The starting design is a 64-residue minibinder set against a putative insect (Neoptera) netrin receptor, UNC5, possibly just one domain of it.

Target: MHMEDPLHPPTIPTGDEDQHSVEPMLLETPQDSYVVKNKPATLKCRAAHALNIYFKCNNVRKTPLTDQHFEFVDPQTGVRYVEANITITRNEVDEFFEKDKFRCVCIAWSSSGQVESQPAIVEVALR

Starting design: SEEEEEEKKYYLRLRFRKKGSDKERTVVVIIKKGKIDSYIERFRELMKKLNLVDLKVELLGEVN

Folding the sequences together gives this model.
């Protein structure tokens, strides 16, 4: 799905497209990934009907950098989209001391509710 | 109880493709049992707007 630059520059309108509030829906969720030295993993999330997206890794909020966060409204459909990426480094995974695997979820939210992705596991790849 | 059951969360997998593409896309979300049917219905409505087709839905299991 190609939503980054369809017809118009990014805008952020307050959308209310029908009689009932529309809760966000995920169109792309983070996937299990591997990290190696000097090659961090990129986790991607894309949502429709969302005001914003954030991530939680090991239950700690991780906010995308400004250049890895995009919002726009499709003028033909009126659907508001948010896309966001985060980067996970090998050091971040190595410094995690829990017995469980390093996990990140994506959460998309609006005034009408929120939706959470399945966790993506980030593992250190062997040389 | 029925209220406790409706608050239980499940993994829901949605598979679909863009009309005219052979590339299948997969999304997995965590959703409360009581909201599964409405989420799927709204997702189908969104698909019409985005020309997404061939929706396959699978309930994977409960989140613990």
């Amino acid at each position: 799905m190609h939503m980054e630059d369809p017809l118009h520059p990014p805008t952020i309108p307050t959308g209310d497209e029908d009689q009932h509030s529309v809760e966000p829906m995920l169109l792309e969720t983070p996937q299990d990934s591997y990290v190696v030295k000097n090659k961090p993993a990129t986790l991607k999330c894309r949502a429709a009907h969302a005001l914003n997206i954030y991530f939680k890794c090991n239950n700690v909020r991780k906010t995308p950098l400004t250049d890895q966060h995009f919002e726009f409204v499709d003028p033909q459909t009126g659907v508001r989209y948010v896309e966001a990426n985060i980067t996970i480094t090998r050091n971040e995974v190595d410094e995690f001391f829990e017995k469980d695997k390093f996990r990140c979820v994506c959460i998309a939210w609006s005034s009408s509710g929120q939706v959470e992705s399945q966790p993506a596991i980030v593992e250190v790849a062997l040389r | 109880s029925e209220e406790e059951e409706e608050e239980k969360k499940y993994y829901l997998r949605l598979r679909f493709r863009k009309k005219g593409s052979d590339k299948e896309r997969t999304v997995v979300v965590i959703i409360k049992k009581g909201k599964i049917d409405s989420y799927i219905e709204r997702f189908r409505e969104l698909m019409k707007k985005l020309n997404l087709v061939d929706l396959k839905v699978e309930l994977l299991g409960e989140v613990n």

The binder's second strand forms backbone hydrogen bonds with target E116 and Q118, while its second helix covers a largely nonpolar patch around target M25 and L27. All structures and changes in binding here are computed, not measured. Each variant is compared with the template, the best design so far.

## Leucine at 28

Is the binder improved by V to L at position 28?

Result: It appears not; predicted binding is about the same. Both residues, in the second strand, rest against target Q118 and hydrogen-bond to it backbone to backbone, so the extra carbon adds no new partner.

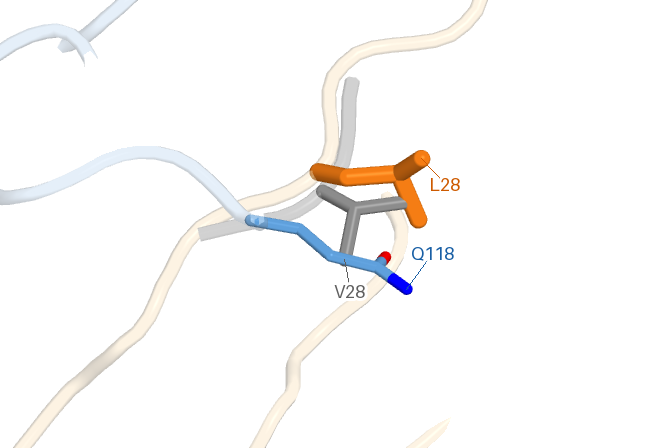
V to L at binder position 28 beside target Q118, with the old side chain gray, the new one orange and the target blue. These views use one predicted model apiece and draw its polar contacts as dashes; the text counts only contacts that most of the models share.

## Phenylalanine at 46

How does L to F at position 46 change binding?

Result: It erodes predicted binding. From the second helix, leucine nestles among target M25, L27, A48 and V79. The variant has no reliable placement, perhaps because a rigid ring fits this patch poorly.

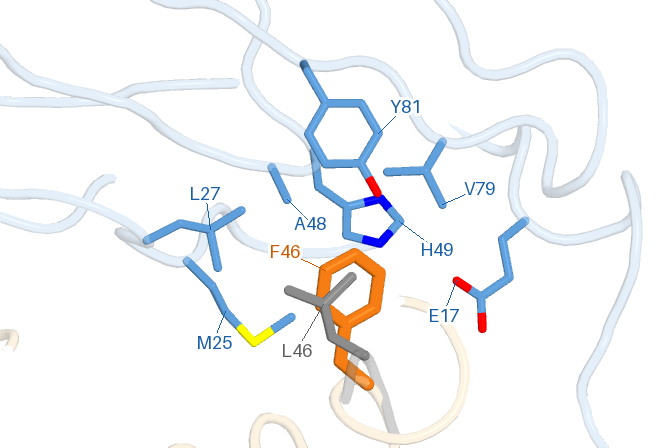
L to F at binder position 46, with target M25, L27, A48 and V79.

## Lysine at 42

Is R to K at position 42 predicted to make a stronger binder, a weaker one, or neither?

Result: A weaker one, by prediction. This helix arginine lies against target M25 and E23, forming a salt bridge with the latter. Lysine keeps the charge but leaves the docking uncertain, suggesting that arginine's reach or forked tip matters.

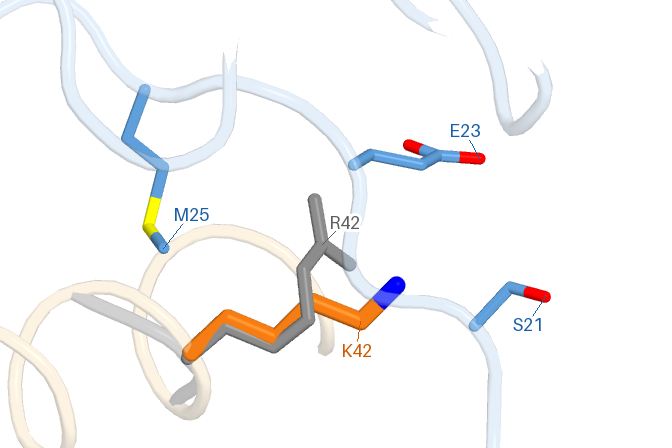
R to K at binder position 42, overlaid on the template's pose, with target E23 and M25.

## Glutamine at 49

Would one expect K to Q at position 49 to bind less well than the template?

Result: Yes, much weaker binding is expected. The helix lysine leans on target T77, whereas the variant finds no convincing position. Glutamine's shorter hydrocarbon stretch may make a poorer packing surface.

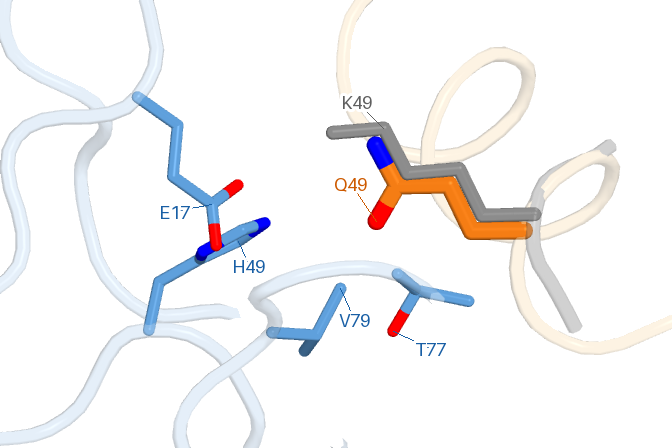
K to Q at binder position 49, overlaid on the template's pose, near target T77 and V79.

## Phenylalanine at 39

Does Y to F at position 39 improve the binder?

Result: It appears not; predicted binding worsens. The helix tyrosine touches target M25 and V115 and hydrogen-bonds to the backbone of target L26. Phenylalanine lacks the hydroxyl for that bond, which may be why the complex becomes uncertain.

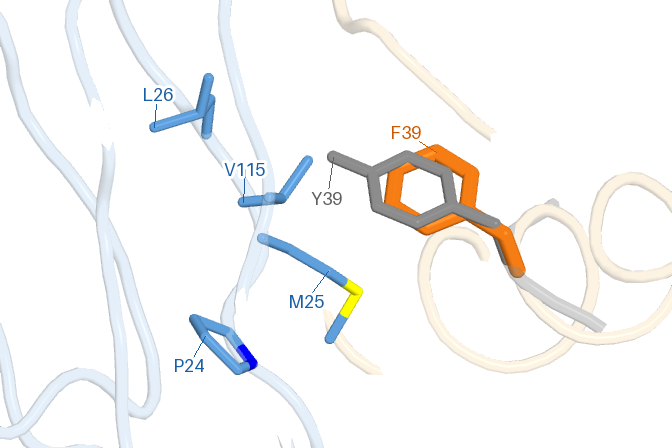
Y to F at binder position 39, overlaid on the template's pose, with target M25, L26 and V115.

## Phenylalanine at 27

What does V to F at position 27 do to binding?

Result: It sharply erodes predicted binding. The second-strand valine sits against target L26, L27 and T29. No dependable arrangement emerges with phenylalanine, which is probably too bulky here.

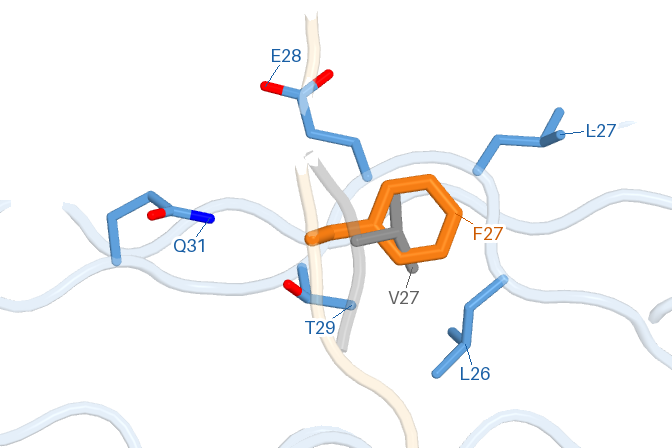
V to F at binder position 27, with target L26, L27 and T29.

## Glutamine at 46

Where does L to Q at position 46 fall in predicted binding: stronger, weaker or unchanged?

Result: Weaker, as modelled, and without a trustworthy pose. A polar amide is likely a poor substitute for leucine against nonpolar target M25, L27, A48 and V79.

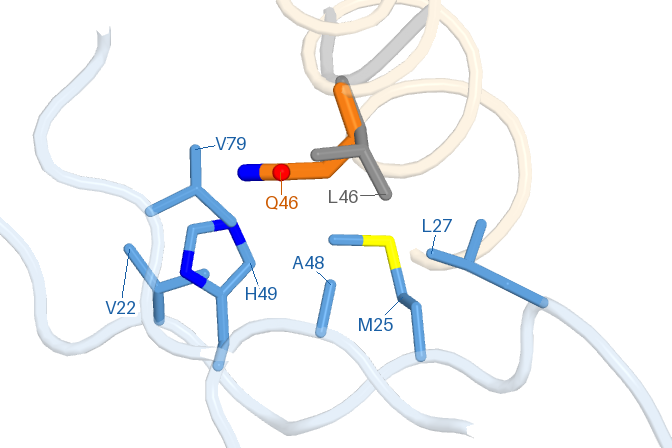
L to Q at binder position 46, overlaid on the template's pose, with target M25, L27, A48 and V79.

## Methionine at 42

Is R to M at position 42 expected to bind less well than the template?

Result: Yes, weaker binding is predicted, and the placement is doubtful. Methionine could cover target M25 but cannot replace the salt bridge to target E23. With lysine also falling short, arginine's guanidinium group seems important.

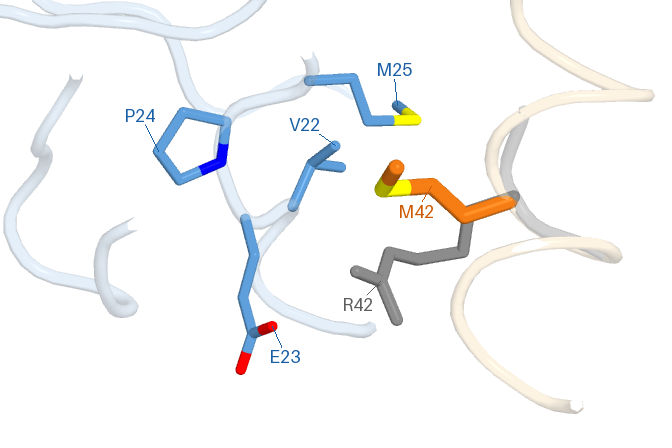
R to M at binder position 42, overlaid on the template's pose, with target E23 and M25.

## Phenylalanine at 11

Is Y to F at position 11 an improvement?

Result: It appears not; predicted binding is far worse. This first-strand tyrosine rests on target Q118 and P119, while the variant cannot be positioned with confidence. The lost hydroxyl has no evident bond to the target, so the contacts leave the drop unexplained.

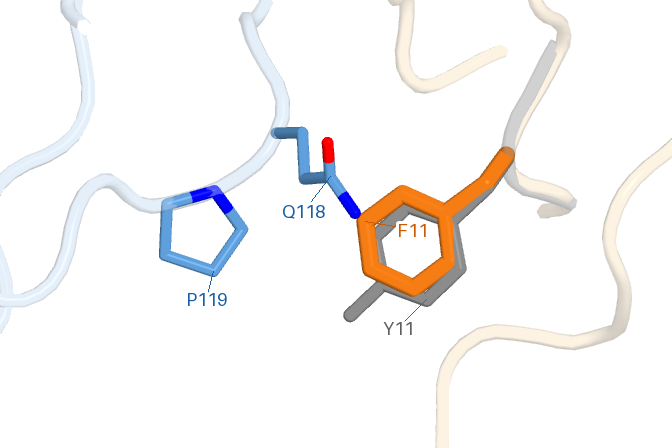
Y to F at binder position 11, overlaid on the template's pose, with target Q118 and P119.

## Histidine at 45

How does E to H at position 45 affect binding?

Result: It boosts predicted binding, and H45 joins the template. Neither residue at this helix position touches the target consistently, so the contacts offer no explanation. Removing a negative charge might help against an acidic target, but that is conjecture.

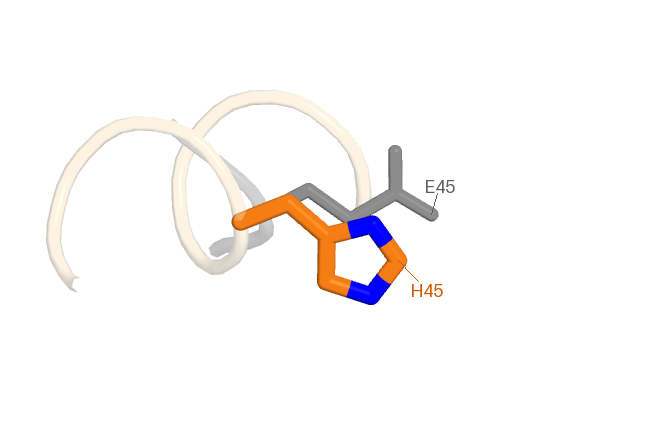
E to H at binder position 45, with no target residue close enough to draw.

## Threonine at 28

With V to T at position 28, is predicted binding stronger, weaker or unchanged?

Result: Much stronger, by prediction, so T28 is carried forward with H45. The packing and backbone bond with target Q118 persist, and no new contact explains the gain. Threonine keeps valine's strand-friendly branching, and its hydroxyl may suit the polar glutamine better than either valine or leucine does.

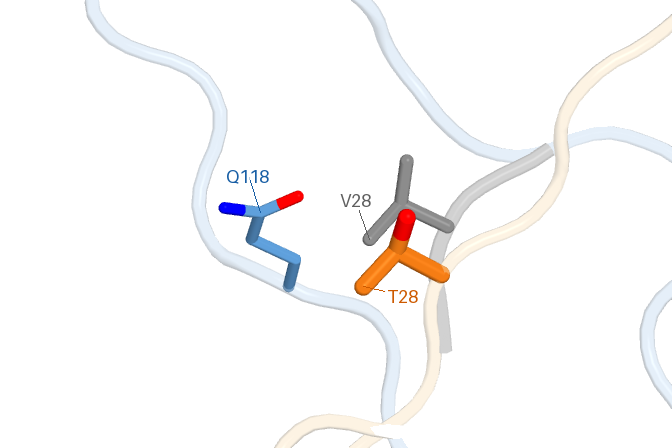
V to T at binder position 28, beside target Q118.

## Leucine at 30

Is weaker binding predicted for I to L at position 30?

Result: No, comparable binding is predicted, and the template keeps isoleucine. This second-strand position retains its backbone bond and packing with target E116. It loses touch with target S117 while binder Y11 picks up target P119, changes that may offset each other.

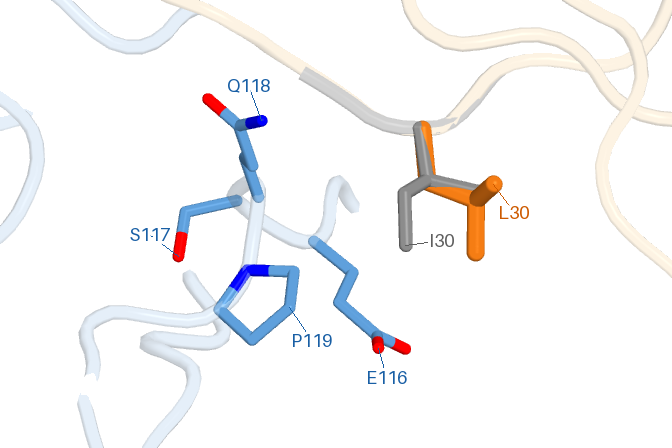
I to L at binder position 30, with target E116, S117 and P119.

## Lysine at 46

Is the binder improved by L to K at position 46?

Result: It appears not; predicted binding falls steeply, and no credible pose remains. Leucine in this template contacts target M25, A48 and V79, where burying a charge would probably be costly.

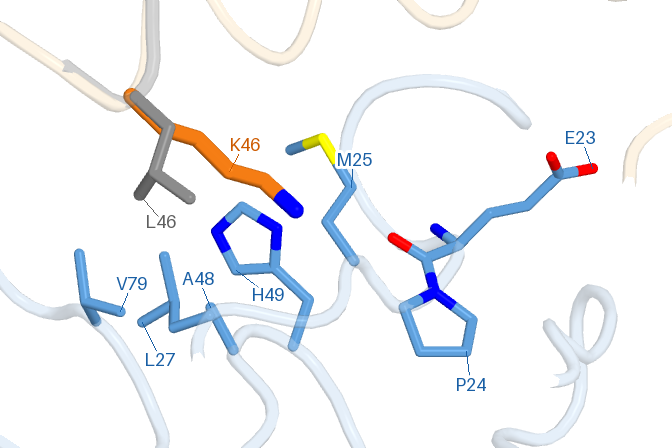
L to K at binder position 46, overlaid on the template's pose, with target M25, A48 and V79.

## Isoleucine at 49

What does K to I at position 49 do to binding?

Result: It strengthens predicted binding, and I49 enters the template. Isoleucine keeps the contact with target T77. Meanwhile binder L46 trades target V79 for target L27, and binder R42 loses its salt bridge to target E23. Given glutamine's result, position 49 seems to need hydrocarbon surface more than charge.

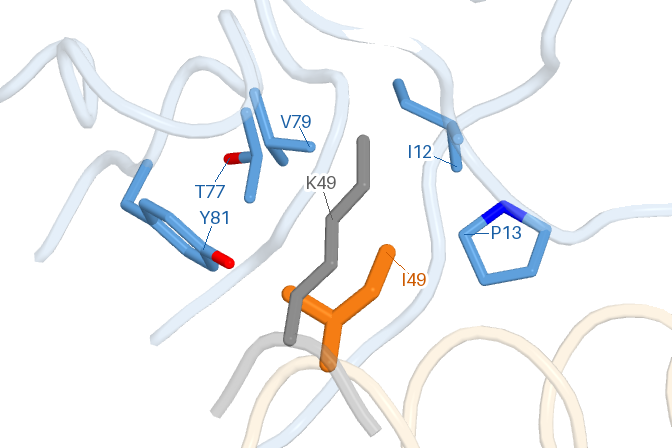
K to I at binder position 49, with target T77, V79 and Y81.

## Phenylalanine at 46, with H45, T28 and I49

On this template, does L to F at position 46 leave modelled binding stronger, weaker or unchanged?

Result: Much weaker, as computed. The ring keeps leucine's contacts with target M25, L27 and A48 and adds target H49, V79 and Y81. Binder R25 also no longer lies near the like-charged target R46. However, binder F43 loses target L27, hinting that the ring disturbs neighboring packing despite touching more residues.

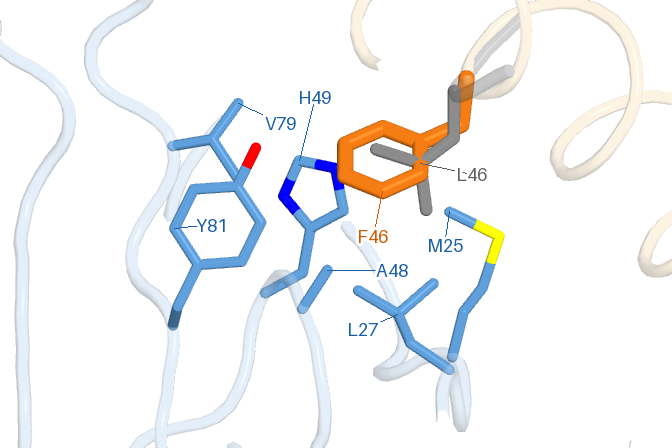
L to F at binder position 46, with target M25, L27, A48, H49, V79 and Y81.

## Isoleucine at 29

Would one expect V to I at position 29 to bind less well than the template?

Result: No, similar binding is expected, and valine stays. Both second-strand side chains meet target L26 and V115, so the added methyl seems tolerated without contributing much.

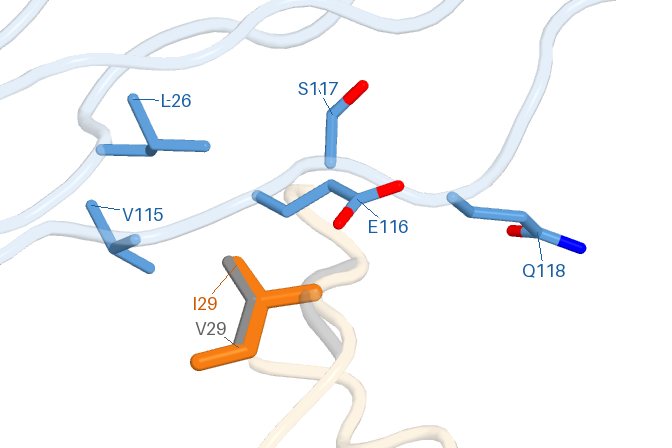
V to I at binder position 29, with target L26 and V115.

## What the target wants

The best design carries V to T at position 28, E to H at position 45 and K to I at position 49. It has a confidently modelled interface and is predicted to bind far better than the start.

Final design: SEEEEEEKKYYLRLRFRKKGSDKERTVTVIIKKGKIDSYIERFRHLMKILNLVDLKVELLGEVN

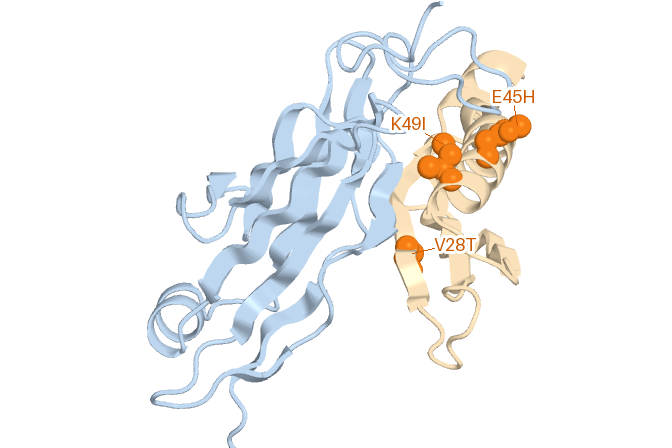
The final complex, with the target pale blue, the binder pale orange and the mutated side chains as orange spheres.

Along the binder's second strand, the predictions favor backbone pairing from positions 28 and 30 to target Q118 and E116, with small, polar threonine at 28. Position 27 suits compact valine, while 29 and 30 accept similar aliphatic residues. On the first strand, tyrosine is preferred at 11.

On the helix, they favor leucine at 46 against target M25, L27 and A48, and nonpolar isoleucine at 49 against target T77. Y39 and R42 hydrogen-bond to the backbone of target L26 and E23, respectively, and histidine is preferred to glutamate at 45. Binder F43 and L50 cover target L27, and binder K35 pairs with target E23, though these three are untested.

The predictions argue against phenylalanine at binder positions 27 and 46, glutamine at 46 or 49, lysine at 46, replacing R42 with lysine or methionine, and removing the hydroxyl from Y11 or Y39.